Side-chain replacements in a nanobody designed against a DUF2218 protein

The target was a DUF2218 domain-containing protein from Alphaproteobacteria, and the sequence used may represent one domain of it. The binding site lay mostly on β-strands, with some loop residues, and mixed charged side chains with small or nonpolar ones. All structures and outcomes described here were computed, and none was measured.

Target sequence: MNPAQSDVATPHASRYLSQLLKHFAHKLPVEMEEGSGRIAFPAGVCSLAAEPDVLHMRVDAVDDAECGRLMNVVERHLVRFAFRETLSVDWRTAAWSTEP

Starting nanobody (VHH) sequence: QVQLQESGGGLVQSGGSLRLSCAASRNIPILLAMGWYRQAPGNQRELVASIIFVVITNYVDSVKGRFTISRDIAENTVYLQMNSLNPEDTAVYYCKGFRWLRGIDTHYWGKGTQVTVSS

A model of the two together, with the target as the first chain:
């Protein structure tokens, strides 16, 4: 099972990061750091990091089906928060490194 | 400076148990994933078990059902409970940490702790 990553171009990355973390913190464990955070879903983890012009997103899940579900959940919420702009959200599969 | 600190290794008889611990230094952010590798003399280092956050675990086939990986997120610490040990489990066990930040992977390694299983 490989994680999925997306680097979303936006000048509002920090705002979207905060909105995502706060939204899910109502129901799920959320870890927050300056400029980054992660959300613990029942079958996976969403990791987020903001730079001035990019929101970095990563999904790790127990299998490909759950990975797809989490990608959709995170993307739908992000797009809703970004109602004033059109985001290009392109996910890519990253190889999971199991060796040094 | 020590970034990951292993403990709990030692000598144990076949059939016995050990519990390894590995704590990340306080200056290290909470890691996305942690795991255990081992290396016996003359062999390459191999993955034993890994855990992503607290939800996704993986094990090499030879330890499934005998070893359990777990984590204390608040203490940024990972554990490996090793039961039903046999001499083939003898190795130096290394803690590994993985941090994902802004799409950049950072890997942390401990210095290792010896596990010796006698007949």
């Amino acid at each position: 099972m490989n994680p999925a990553q997306s680097d979303v171009a936006t000048p509002h990355a920090s705002r979207y990061l905060s909105q995502l973390l706060k939204h899910f913190a109502h129901k799920l464990p959320v870890e927050m750091e300056e400029g980054s955070g992660r959300i613990a879903f029942p079958a996976g983890v969403c990791s987020l990091a903001a730079e001035p012009d990019v929101l970095h997103m990563r999904v790790d899940a127990v299998d490909d089906a759950e990975c797809g579900r989490l990608m959709n959940v995170v993307e739908r919420h992000l797009v809703r928060f970004a109602f004033r702009e059109t985001l290009s959200v392109d996910w890519r599969t990253a190889a999971w490194s199991t060796e040094p | 400076q020590v970034q990951l600190q292993e403990s709990g290794g030692g000598l144990v008889q076949s059939g016995g148990s050990l519990r390894l611990s590995c704590a990340a230094s306080r200056n290290i952010p909470i890691l996305l994933a942690m795991g255990w590798y081992r290396q016996a003399p003359g062999n390459q280092r191999e993955l034993v078990a890994s855990i992503i956050f607290v939800v996704i675990t993986n094990y090499v086939d030879s330890v499934k059902g005998r070893f359990t990986i777990s984590r204390d997120i608040a203490e940024n610490t990972v554990y490996l409970q090793m039961n039903s040990l046999n001499p083939e489990d003898t190795a130096v066990y290394y803690c590994k940490g993985f941090r994902w930040l802004r799409g950049i992977d950072t890997h942390y390694w401990g210095k290792g702790t010896q596990v010796t299983v006698s007949s």

Residues are numbered sequentially along each chain, without an antibody numbering scheme. Each variant was built from and compared with the template, meaning the best design up to that point.

1. F98->Y left the ranking essentially unchanged. In CDR3, F98 had rested against target R58, and tyrosine kept this contact while adding a hydrogen bond to the same arginine. Binder W100, however, lost contact with target L48. The hydroxyl seemed to be tolerated without net benefit, and the starting design remained the template.

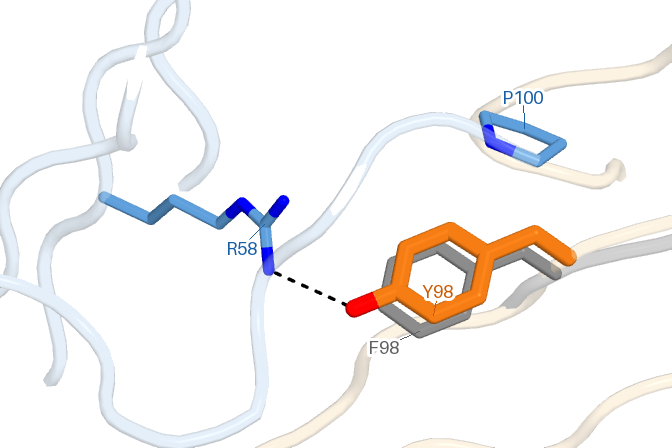
F98->Y near target R58 and P100, with the old side chain in gray, the new one in orange and target residues in blue. Each close-up shows one of several predicted models, with close polar atoms joined by dashes; only those that persist from model to model count as bonds in the text.

2. W100->Y was predicted to weaken binding greatly. This CDR3 tryptophan had covered target S47, L48, H56, M57 and R58, and with tyrosine the nanobody could not be placed reliably. The smaller ring probably could not span a patch that suited the broad face of an indole.

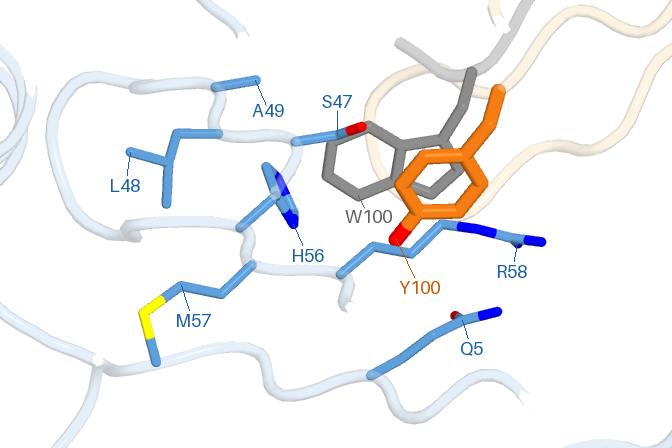
W100->Y with target Q5, S47, L48, A49, H56, M57 and R58.

3. L32->N/R102->S ranked far lower. L32 in CDR1 had lain against target R38 and R58, and R102 in CDR3 against target E51 and H56. The variant had no dependable binding mode. Both new residues were small and polar and may have offered too little contact surface, but their effects could not be separated.

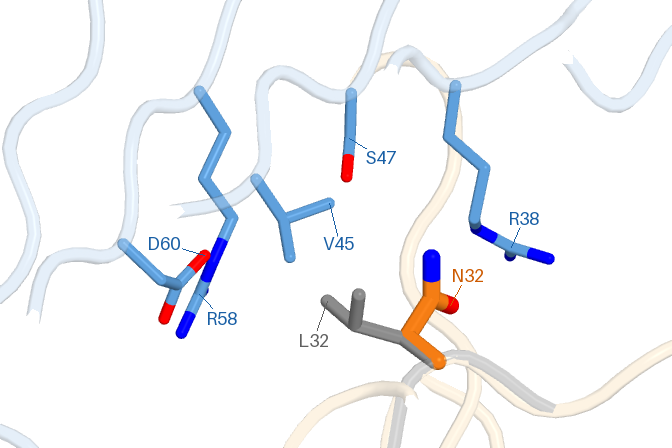
L32->N, with the variant laid onto the earlier design's pose, beside target R38, V45, S47, R58 and D60.

4. With L32->H alone, the modelled interface deteriorated. The position of the nanobody again became uncertain, so no new contacts could be assigned. Leucine can nestle against the nonpolar stems of arginines such as target R38 and R58, a role that a flat, polar imidazole may fill poorly.

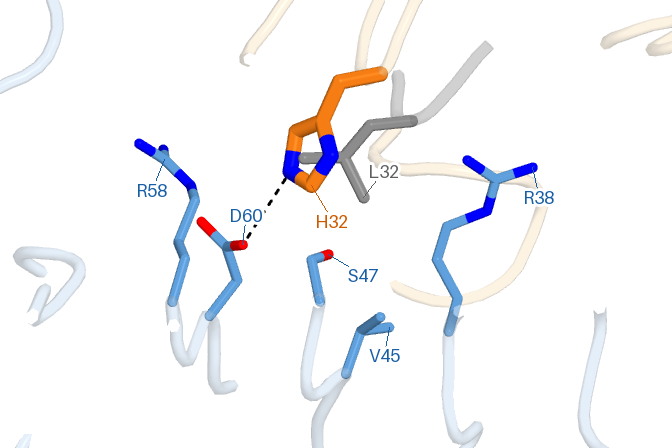
L32->H with target R38, V45, S47, R58 and D60.

5. I52->N/I56->V was predicted to bind much more weakly. In CDR2, I52 had contacted target D60 and W96, while I56 met target D60, A61 and V62. No trustworthy complex emerged for the variant. Making one side chain polar and shortening the other plausibly eroded their shared nonpolar surface, although neither could be blamed individually.

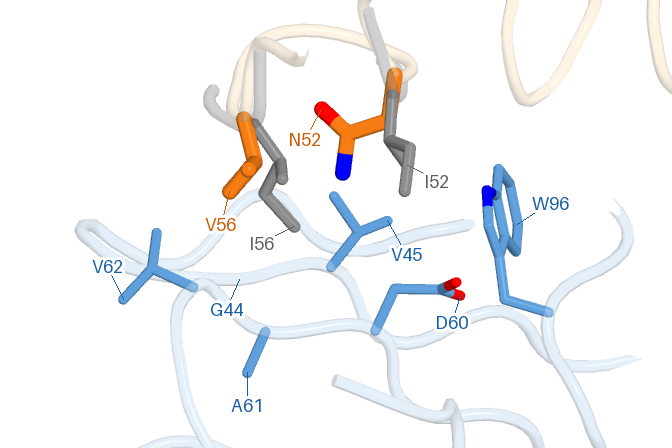
I52->N/I56->V, with the variant laid onto the earlier design's pose, beside target G44, V45, D60, A61, V62 and W96.

6. F53->W/T57->I ranked higher and became the template. At CDR2 position 53, tryptophan met the same target residues as phenylalanine had: E31, R38, A40 and V45. Neither threonine nor isoleucine at 57 made lasting contact with the target. The larger ring may have covered its patch more fully, but an indirect effect of I57 on the loop was also possible.

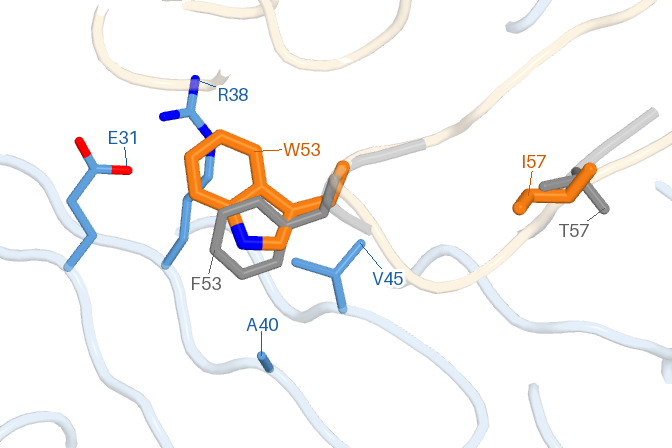
F53->W/T57->I with target E31, R38, A40 and V45.

7. The modelled interface deteriorated sharply with L32->A/F98->L. Alanine lost the contacts of L32 with target R38 and R58, and L98 lay against target W96 instead of R58. Binder I30 lost its backbone hydrogen bond to target R38, and W53 left target E31. Framework Y37 switched its hydrogen bond from the backbone of target T98 to that of S97. A new salt bridge from binder D105 to target R58 and a backbone hydrogen bond from R102 to target H56 evidently did not compensate. Shrinking both neighbors of R58 may have let the interface slip.

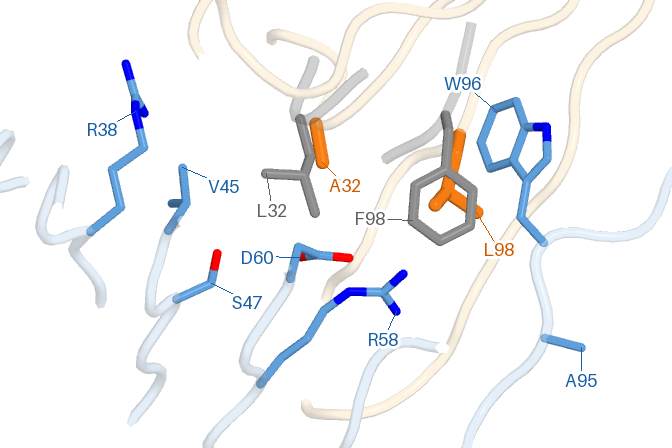
L32->A/F98->L with target R38, V45, S47, R58, D60, A95 and W96.

8. L32->Y ranked far below the template. The contacts of leucine with target R38 and R58 gave way to an unresolved binding mode. Since a large aromatic had now fared poorly alongside the smaller and polar residues, the position appeared to depend on both the shape and the nonpolar character of leucine.

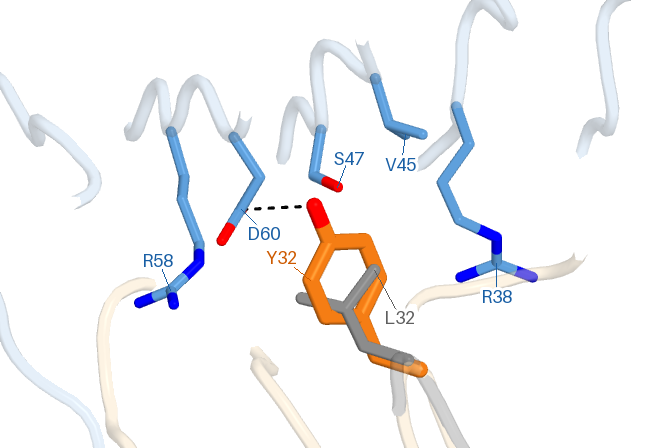
L32->Y with target R38, V45, S47, R58 and D60.

9. W53->E/I56->V was predicted to weaken binding. Glutamate retained target A40 and V45 but lost E31 and R38, and binder I30 lost its backbone hydrogen bond to R38. Whereas I56 had reached target G44, D60 and A61 in this template, valine touched A61 and V62. Loss of the broad ring and a negative charge near target E31 were plausible causes, though the shorter residue at 56 may have contributed.

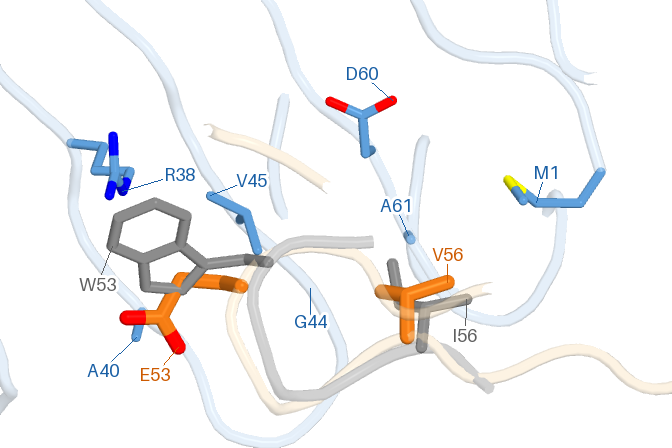
W53->E/I56->V with target M1, R38, A40, G44, V45, D60 and A61.

10. W100->Y/D105->I ranked much lower. Tyrosine preserved the hydrogen bond that W100 made to target Q5 in this template, along with contacts to S47 and R58, but no longer reached L48, H56 or M57. In CDR3, D105 had only grazed target R58 and A95, and isoleucine grazed A95 alone. Binder Y37 also lost its hydrogen bond to target T98. The reduced coverage at position 100 was consistent with variant 2.

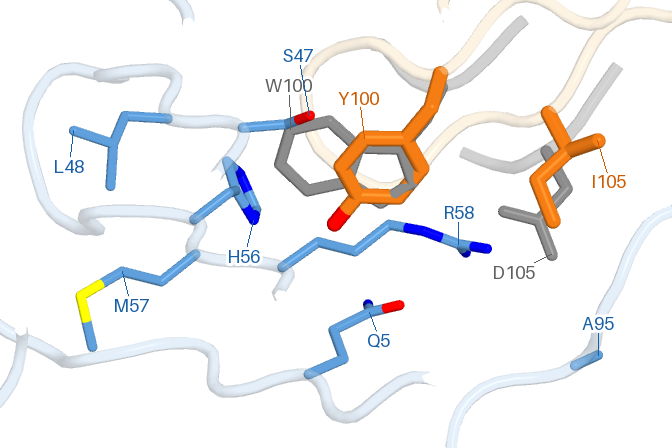
W100->Y/D105->I with target Q5, S47, L48, H56, M57, R58 and A95.

11. P29->R was predicted to strengthen binding and was carried forward. The CDR1 proline had made no persistent target contact. Arginine brushed target E33, and neighboring binder I30 came to rest against that glutamate too. Charge attraction or a less constrained backbone could have helped, although the direct contact was too slight to establish either.

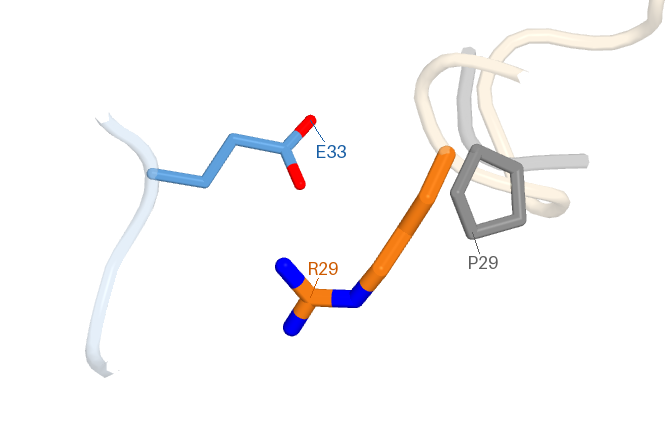
P29->R with target E33.

12. For S50->R/D105->N, predicted binding was far weaker. S50 in CDR2 had sat against target T98, whereas arginine lay against W96. N105 skimmed target Q5 and R58, remaining as marginal as the aspartate. Binder R29 gained a salt bridge to target E31 and a backbone hydrogen bond to R38, but binder I30, L32 and Y37 lost their respective links to target E33, R38 and T98. The bulkier residue at 50 may have displaced the interface, though it was not tested alone.

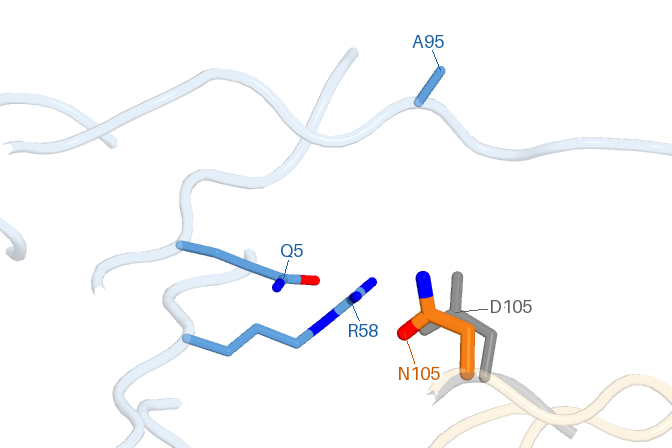
D105->N with target Q5, R58 and A95.

13. K96->D/F98->Y caused a large deterioration of the modelled interface. K96 in CDR3 had formed a hydrogen bond to the backbone of target E99, which aspartate did not reach. Y98 again hydrogen-bonded to target R58, but its ring met W96 where F98 had met R58 and S97. Binder S50 also separated from target T98. Because F98->Y had been neutral in an earlier template, the shortening and charge reversal at 96 was the likelier cause.

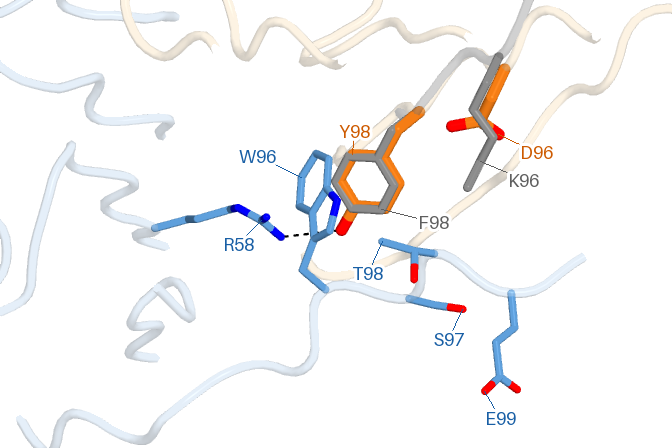
K96->D/F98->Y with target R58, W96, S97, T98 and E99.

14. L31->D/A33->S ranked lower. Before and after replacement, these CDR1 positions made only glancing contact with target R38 and S97, respectively. Elsewhere, binder I30 left target E33, W100 gained target A49, and R102 traded its packing against target H56 for a backbone hydrogen bond. These contacts did not clearly explain the decline.

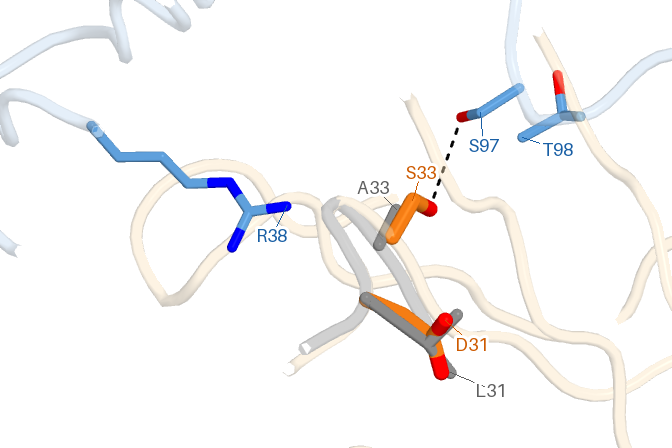
L31->D/A33->S with target R38, S97 and T98.

15. I56->L/F98->L was predicted to bind more weakly. L56 kept the contacts of isoleucine with target G44, D60 and A61, but L98 abandoned target R58 and S97 for W96, much as in variant 7. Despite some new contacts elsewhere, binder Y37 and S50 both disengaged from target T98, and I30 from target E33. The pattern suggested that a ring at 98 helped hold the arrangement, without excluding a cost from L56.

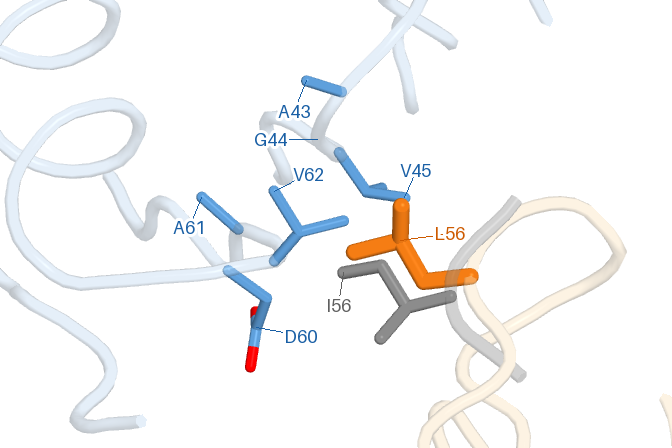
I56->L with target A43, G44, V45, D60, A61 and V62.

16. The modelled interface improved with I52->V/L101->F, which became the template. Valine maintained the contact of I52 with target D60. In CDR3, L101 had made no steady contact, whereas phenylalanine settled against target S36. Binder I30 lost contact with target E33. The added aromatic contact offered a reasonable explanation, but the two replacements were not examined separately.

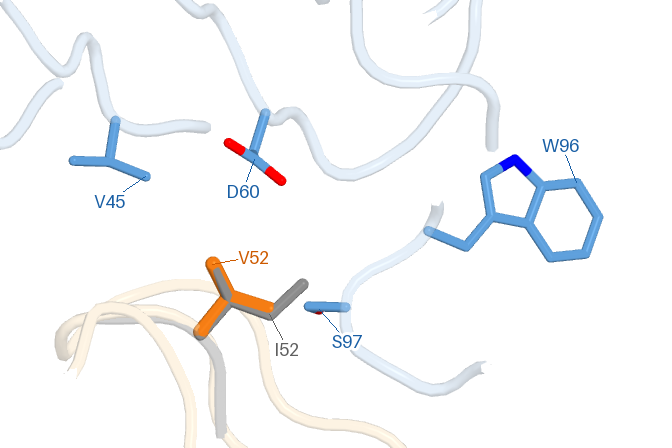
I52->V with target V45, D60, W96 and S97.

Variant 16 was the best design overall. It carried P29->R/I52->V/F53->W/T57->I/L101->F and ranked far higher than the starting nanobody. Its interface was predicted with confidence and included a salt bridge between binder R29 and target E33.

Final sequence: QVQLQESGGGLVQSGGSLRLSCAASRNIRILLAMGWYRQAPGNQRELVASIVWVVIINYVDSVKGRFTISRDIAENTVYLQMNSLNPEDTAVYYCKGFRWFRGIDTHYWGKGTQVTVSS

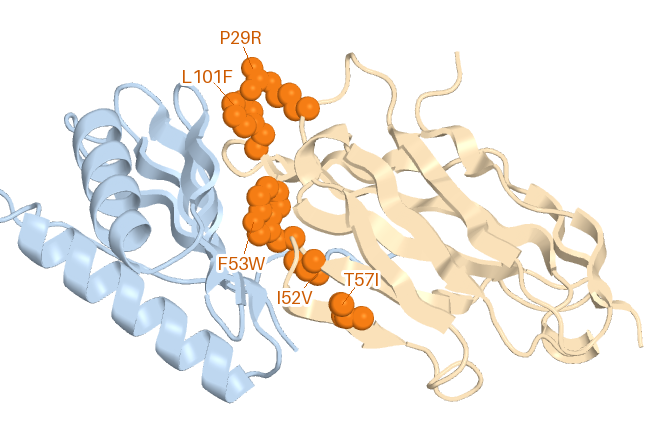
The whole final complex, with the target in pale blue, the binder in pale orange and side chains differing from the start as orange spheres.

For this target, the predictions favored large nonpolar side chains laid across the strands, with polar contacts at the margins. The clearest preferences were for binder W100 over target S47, L48 and H56 to R58, and for binder L32 against target R38 and R58. An aromatic residue at 98, either phenylalanine or tyrosine, suited target R58, and arginine at 29 was favored near target E33. With less certainty, because they came from paired replacements, the predictions also supported W53 over target E31, R38, A40 and V45, F101 against target S36, and branched nonpolar residues at 52 and 56 near target D60. Binder Y37, S50 and K96 held the target's S97 to E99 segment, and R102 met target E51 and H56.

The predictions argued against tyrosine at 100 and against every tested substitute for L32. More tentatively, they disfavored leucine at 98, arginine at 50, asparagine at 52, serine at 102 and acidic residues at 31, 53 or 96. New hydrogen bonds or salt bridges did not improve the ranking when they came at the expense of established packing.